# Tuning a nanobody against a Rhodobacterales DUF465 protein

The target, a DUF465 domain-containing protein from Rhodobacterales: MTRTPHRLADDFPGHRERLADLRRTDAHLARLAAEYDALNERIHLSEINVMPLEDLEEVQCRKERAALKDAIYATLTRAPA

The starting nanobody: EVQLVESGGGLVQPGGSLRLSCAASGFSFGTYAMSWVRQAPGKGLEWVADIISSGSSTYYVDSVKGRFTISRDNAKKSLYLQMNSLRAEDTAVYYCARIRWTANPTPLILHRGQGTLVTVSS

In silico complex, binder last:
Amino acid sequence: MTRTPHRLADDFPGHRERLADLRRTDAHLARLAAEYDALNERIHLSEINVMPLEDLEEVQCRKERAALKDAIYATLTRAPA
Amino acid sequence: EVQLVESGGGLVQPGGSLRLSCAASGFSFGTYAMSWVRQAPGKGLEWVADIISSGSSTYYVDSVKGRFTISRDNAKKSLYLQMNSLRAEDTAVYYCARIRWTANPTPLILHRGQGTLVTVSS
């Protein structure tokens, strides 16, 4: 089924239902998740040598993925105003 | 170092079309989300369209939906905006922007070019 590590649902086990709900109902979270998934797939393709990234590009992609994960976590844990 | 060079602007009559291009260099283009933003005379910046790093998802401000299409070619390190059914209110300097998504719904603009002027007038 899943060949790509670091899928969002696996990274937030205590928030799976809220993550799925917000991806459907919150345009901003959907945008963050779509970019996370795109970067995660790109990193995976580099790790398995299907589409290698240069070293500095791969480091930058991992930093951006981590930043997106943090932004998603902040959204998942934000108290309602 | 980081360069974004817009082209394709000009004078066009209402109802006309233009295609904007942006040539990117100095960074890993295919790993960043990109935007077109515009600034009408005497106004602030307005987000027009966004595209995720892979190109598979796009987003538009309501006023341009159905008329503008953002696309990218990561192999050519290029970003595009096809603008159809142009209106006088679309007159602006259009900027290609490298962006970063955050928890804030407004993304950060990391870099933008010098812009290309689009004038829509009879």

The site is mostly helical, spanning target residues H28 to L39 and E57 to R78. The binder's CDR1 meets target E57, Q60, C61 and E64, and its CDR2 meets R31, A34 and E35. Its CDR3 reaches H28, R31, L32, E35 and E64. Numbering is sequential along each chain, with no antibody scheme.

All structures and outcomes here are predictions, untested by experiment. Each variant makes one change to the reference, the best binder so far.

## 1. S53H

Problem: State whether S53H is predicted to be favourable or unfavourable for binding.

Solution: Unfavourable. In CDR2, S53 hydrogen-bonds to target E35 through both backbone and side chain. With histidine, the binder has no reliable placement, perhaps because the ring cannot reproduce the small hydroxyl's bond.

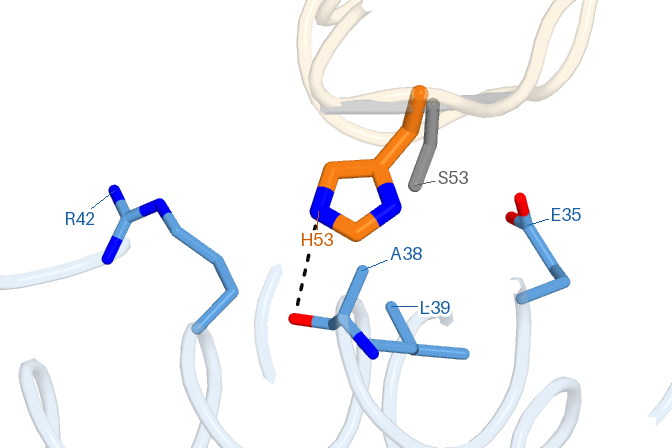
S53H near target E35, A38, L39 and R42, with the old side chain gray, the new one orange and target residues blue. Dashes in these pictures mark polar contacts in a single prediction; the text counts only contacts that most of the models share.

## 2. A33S

Problem: Is predicted binding impaired by A33S?

Solution: No, it's preserved. The binder's A33, in CDR1, only grazes target E35, whereas serine hydrogen-bonds to it. The bond may merely repay the cost of taking a hydroxyl out of water. The reference keeps alanine.

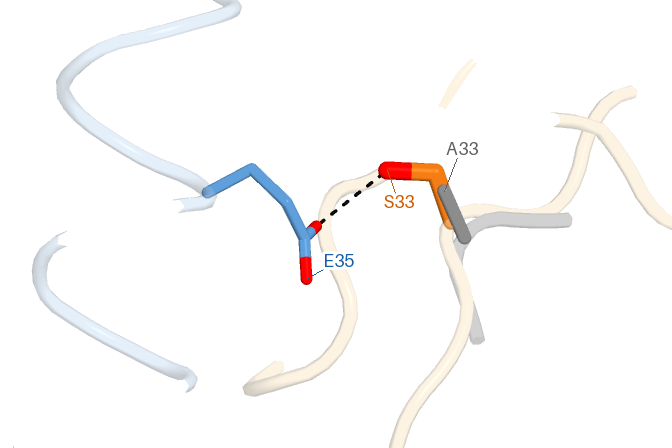
A33S beside target E35.

## 3. Y59H

Problem: Can I order Y59H without worrying about losing binding?

Solution: Yes, binding is expected to hold steady. Both rings rest against target R31 from CDR2, so histidine seems to do the same job as tyrosine. The change is not adopted.

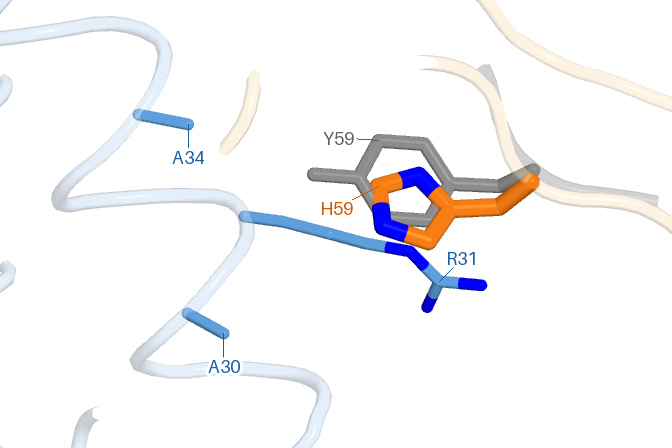
Y59H with target A30, R31 and A34.

## 4. I52K

Problem: Is I52K favourable or unfavourable for modelled binding?

Solution: Strongly unfavourable. I52 in CDR2 lies against target A34, and the lysine variant finds no convincing pose. A charge probably suits this nonpolar contact poorly, especially with the target's positive R31 nearby.

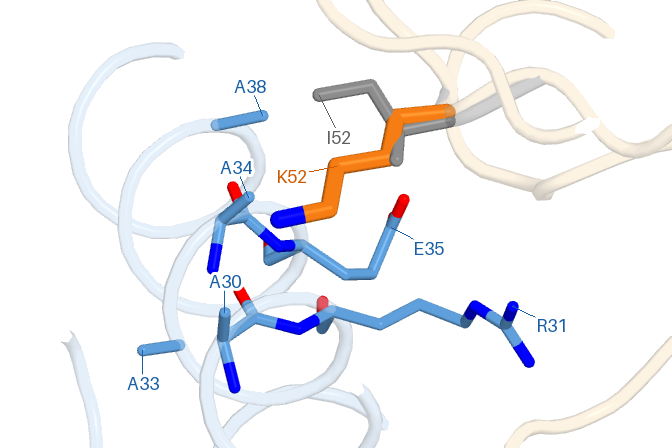
I52K laid onto the reference's pose, near target R31, A34 and E35.

## 5. S28A

Problem: Does S28A impair computed binding?

Solution: No, it's preserved. This CDR1 position loses its hydrogen bond to target E57 but still touches that residue, suggesting that the bond contributes little. The reference keeps serine.

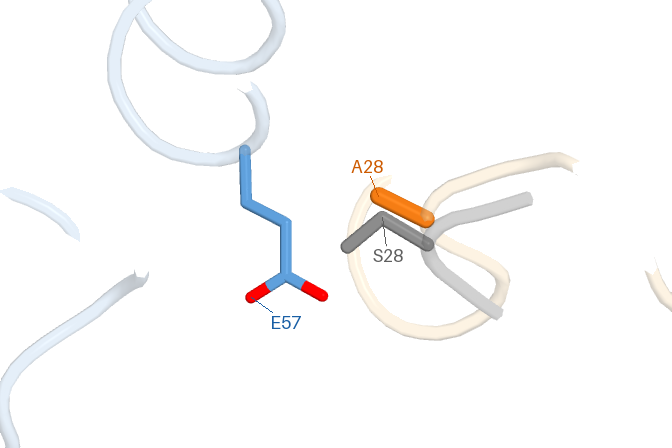
S28A beside target E57.

## 6. Y59Q

Problem: Can I order Y59Q without risking binding?

Solution: Yes, binding is predicted to improve. Glutamine keeps tyrosine's contact with target R31 and adds a hydrogen bond, plausibly because its flexible amide can turn to accept one from arginine. Elsewhere, binder T31 gains contact with target Q60 and E64. This variant becomes the reference.

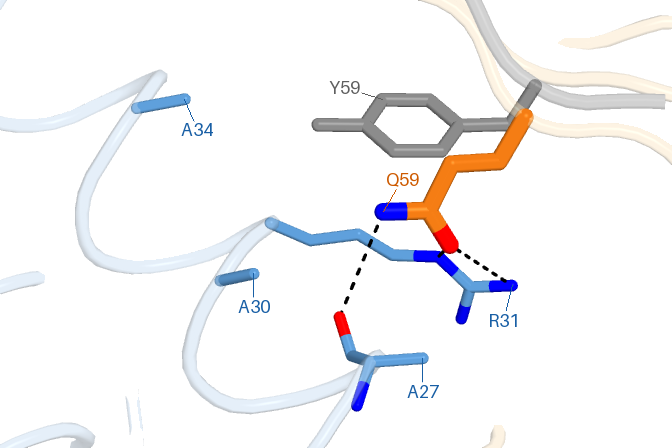
Y59Q with target A27, A30, R31 and A34.

## 7. R100N

Problem: State whether R100N is favourable or unfavourable for predicted binding.

Solution: Very unfavourable. R100 in CDR3 forms a salt bridge with target E64, and with asparagine the binder cannot be placed reliably. A short, neutral amide presumably lacks the reach and charge to replace arginine.

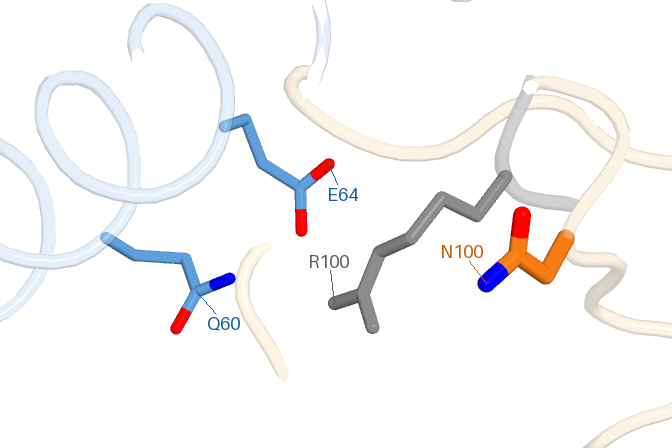
R100N near target Q60 and E64.

## 8. T31W

Problem: Is modelled binding impaired by T31W?

Solution: Yes, impaired. In CDR1, T31 touches target Q60, C61 and E64. Tryptophan keeps C61 but trades the others for L39 and R42.

Binder R100 gains contact with target A67, and binder W101 with H28 and E35. However, binder I52 leaves target A34, and binder N104 loses a backbone hydrogen bond to H28. The bulky ring may shift the whole interface at a net cost.

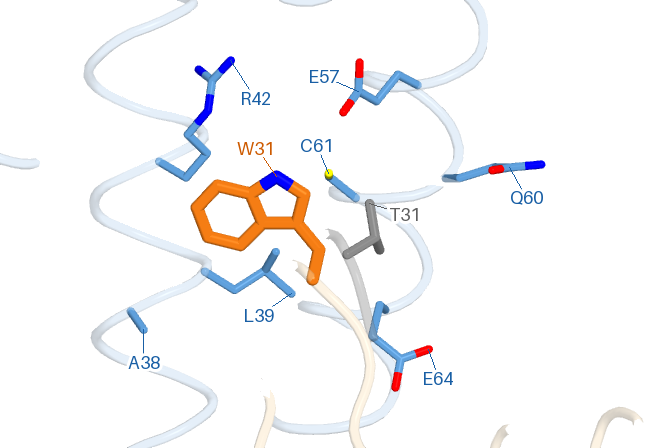
T31W among target L39, R42, Q60, C61 and E64.

## 9. D50R

Problem: Can I order D50R and expect to keep binding?

Solution: No, predicted binding drops sharply. In the reference, D50 of CDR2 sits against target R31 and forms a salt bridge with it. The variant has no dependable pose, probably because reversing the charge turns attraction into repulsion.

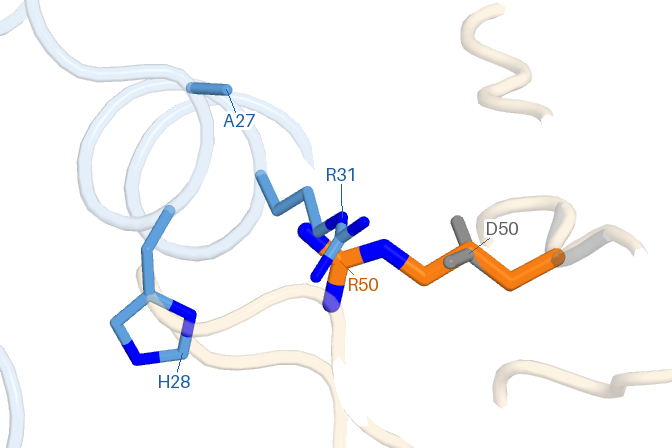
D50R laid onto the reference's pose, near target A27, H28 and R31.

## 10. S53G

Problem: Is S53G expected to be favourable or unfavourable for binding?

Solution: Strongly unfavourable. Glycine removes the hydroxyl that bonds to target E35, and no trustworthy pose emerges. Since glycine adds no bulk, crowding cannot be the explanation here. The missing bond is a likelier cause, perhaps along with a looser CDR2.

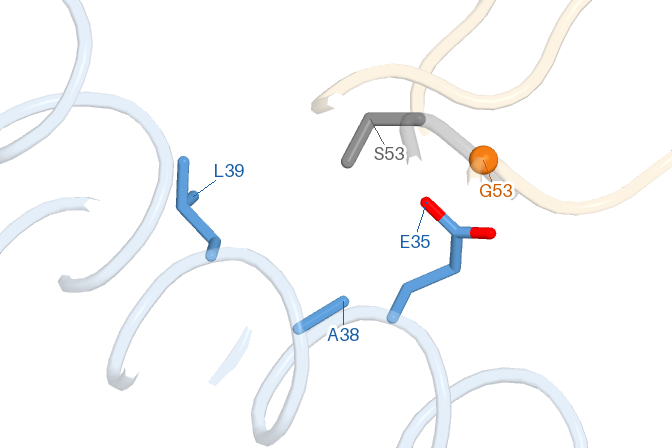
S53G with target E35, A38 and L39.

## 11. S53M

Problem: Is computed binding impaired by S53M?

Solution: Yes, impaired. Methionine keeps the backbone bond to target E35 and reaches A38, L39 and R42, but gives up the side-chain bond. Binder T31 also loses target Q60 and E64. The added packing apparently cannot make up for these losses.

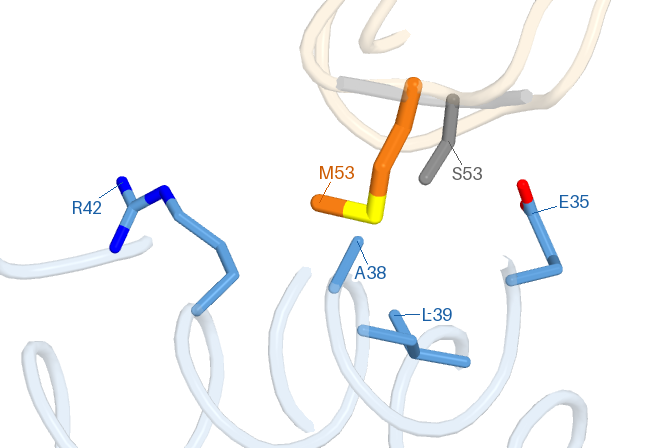
S53M near target E35, A38, L39 and R42.

## 12. R100S

Problem: Can I order R100S without worrying about losing binding?

Solution: No, binding is predicted to fall steeply. Serine cannot form arginine's salt bridge to target E64, and the binder's placement becomes uncertain. Asparagine fares similarly, which suggests that polarity alone is not enough here.

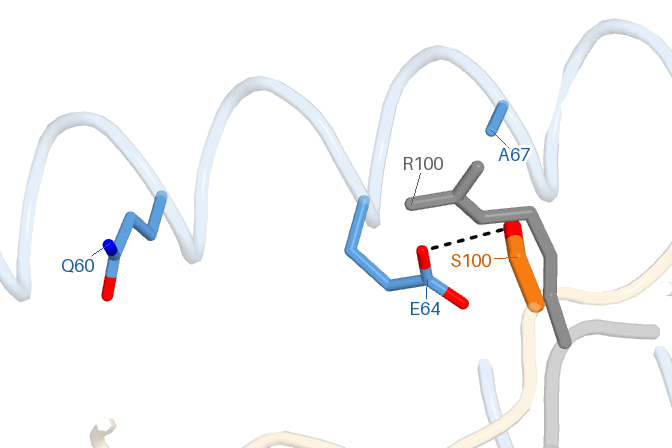
R100S with target Q60, E64 and A67.

## 13. A103E

Problem: State whether A103E is favourable or unfavourable for modelled binding.

Solution: Unfavourable. In the reference, A103 of CDR3 only brushes target H28, A71, A74, T75 and R78. Glutamate makes a backbone hydrogen bond to H28 and leans on A74, while binder T31 loses target Q60. The carboxylate gains no salt bridge, so it may be shedding water with little in return.

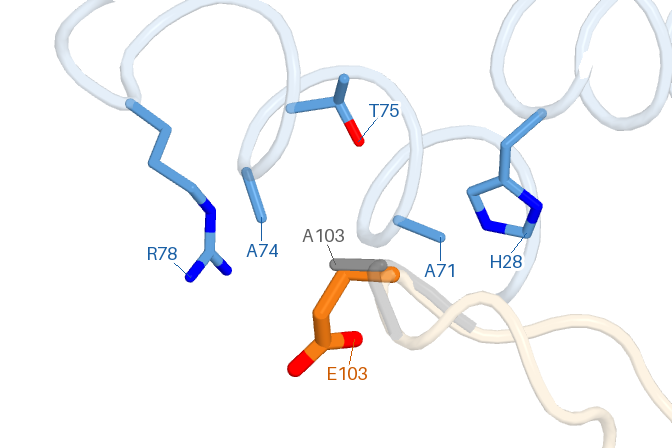
A103E among target H28, A71, A74, T75 and R78.

## 14. W101Y

Problem: Is predicted binding impaired by W101Y?

Solution: Not at all; it's enhanced, and this variant becomes the reference. In CDR3, tyrosine keeps tryptophan's contacts with target R31, L32 and E35 but no longer reaches L68.

Binder A103 settles against target A71, while binder T31 loses Q60 and E64, and binder N104 loses its backbone bond to H28. The smaller ring may fit more comfortably, though the contacts alone do not explain the gain.

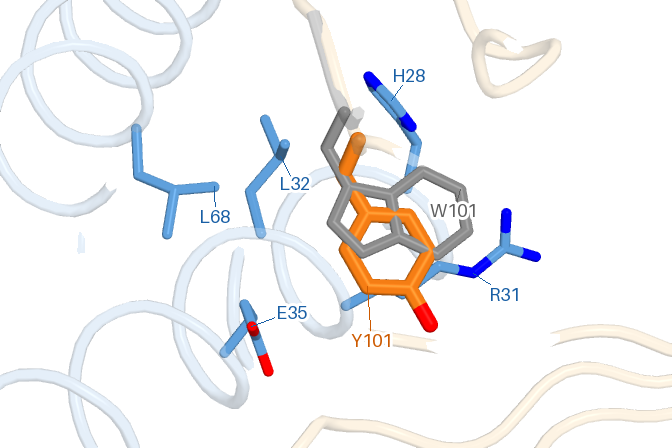
W101Y with target H28, R31, L32, E35 and L68.

## 15. Q59Y

Problem: Can I order Q59Y without risking binding?

Solution: No, binding is expected to drop. Binder Q59 now hydrogen-bonds to target R31 and the backbone of A27. Restoring tyrosine keeps the packing against R31 but removes both bonds, supporting the idea that the amide matters.

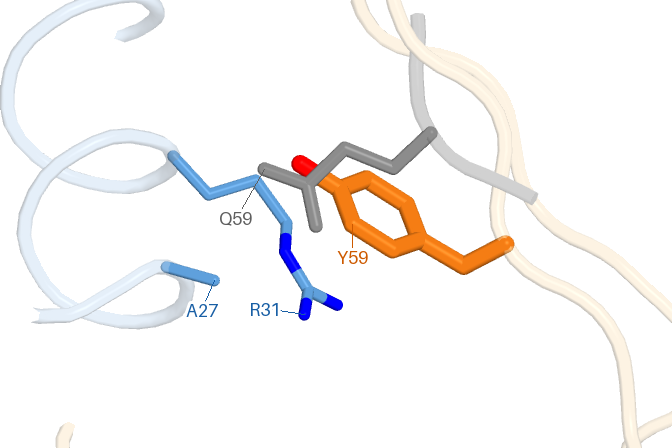
Q59Y beside target A27 and R31.

## 16. F27H

Problem: Is F27H favourable or unfavourable for computed binding?

Solution: Neither; it looks neutral. Neither side chain at this CDR1 position touches the target consistently. Packing of binder S28 against target E57 and binder A103 against target A71 disappears at no evident cost. The reference keeps phenylalanine.

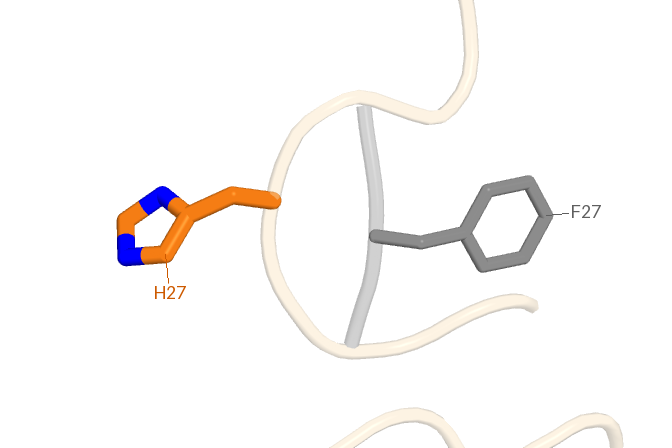
F27H, with no target residue close enough to draw.

## 17. T31I

Problem: Does T31I impair modelled binding?

Solution: No, it's enhanced. Threonine touches target C61 in the reference, and isoleucine covers both C61 and Q60. It keeps threonine's branched shape while offering more nonpolar surface, which may suit this patch. Although binder Q59 stops packing against target R31 and binder A103 leaves target A71, this variant becomes the reference.

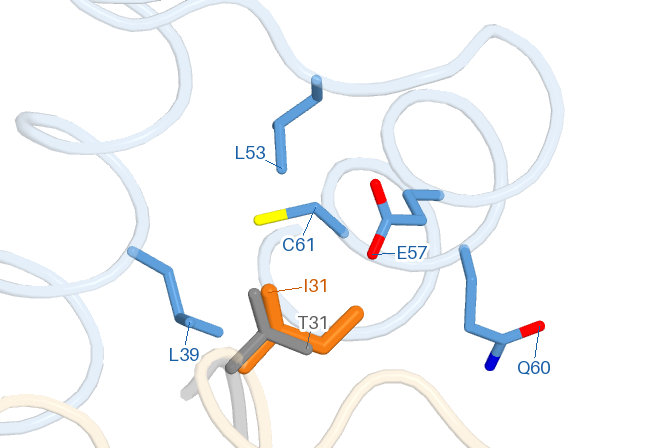
T31I among target L39, L53, E57, Q60 and C61.

## 18. S53Y

Problem: Can I order S53Y and expect to keep binding?

Solution: No, predicted binding falls a long way. Tyrosine hydrogen-bonds to the backbone of target A38 and lies against A38 and L39, but both of serine's bonds to E35 vanish. Binder Q59 regains packing against target R31, while binder I52 loses A34. The new contacts seem a poor exchange for the hold on E35.

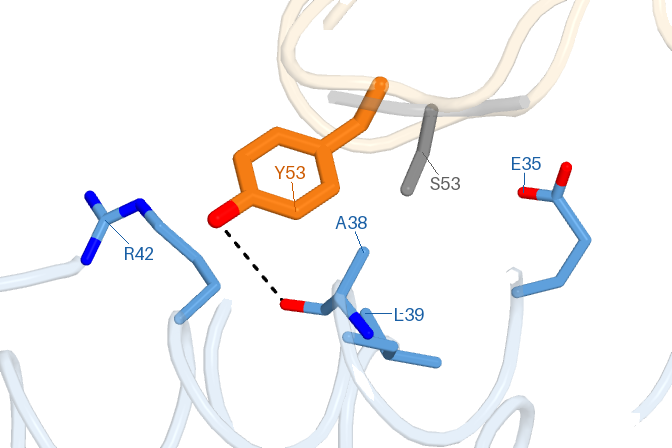
S53Y near target E35, A38, L39 and R42.

## What this target wants

The best design overall carries T31I/Y59Q/W101Y: EVQLVESGGGLVQPGGSLRLSCAASGFSFGIYAMSWVRQAPGKGLEWVADIISSGSSTQYVDSVKGRFTISRDNAKKSLYLQMNSLRAEDTAVYYCARIRYTANPTPLILHRGQGTLVTVSS

It is predicted to bind far better than the starting nanobody, with moderate confidence in the modelled interface.

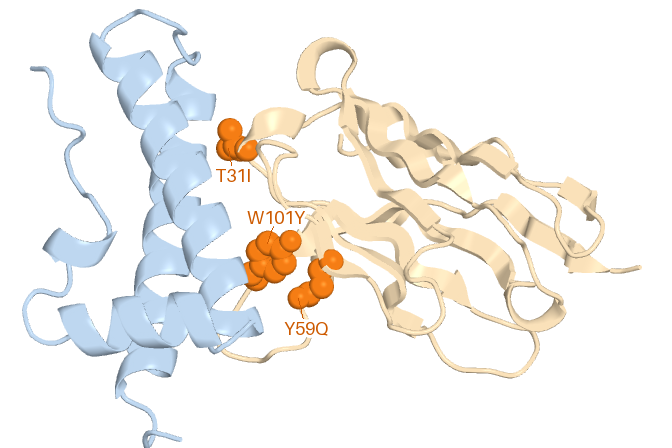
The final complex, with the target pale blue, the binder pale orange and the T31I/Y59Q/W101Y side chains as orange spheres.

The predictions favour a binder that matches the site's charged residues: R100 opposite target E64, D50 opposite target R31, and the small hydroxyl of S53 bonded to target E35. Around these, they favour nonpolar I52 against target A34, a hydrogen-bonding amide at binder position 59, tyrosine at 101 over target R31, L32 and E35, and a medium-sized nonpolar side chain at binder position 31 against target Q60 and C61. Binder T102 and A103 hold target H28 through backbone bonds.

Binder positions 27, 28 and 33 each tolerate the one change tried, without predicted benefit. The predictions argue against replacing S53, putting a short neutral residue at 100, or placing positive charge at 50 or 52, glutamate at 103 or tryptophan at 31. They also caution against trading an established polar contact for extra packing, as the larger side chains at 53 illustrate.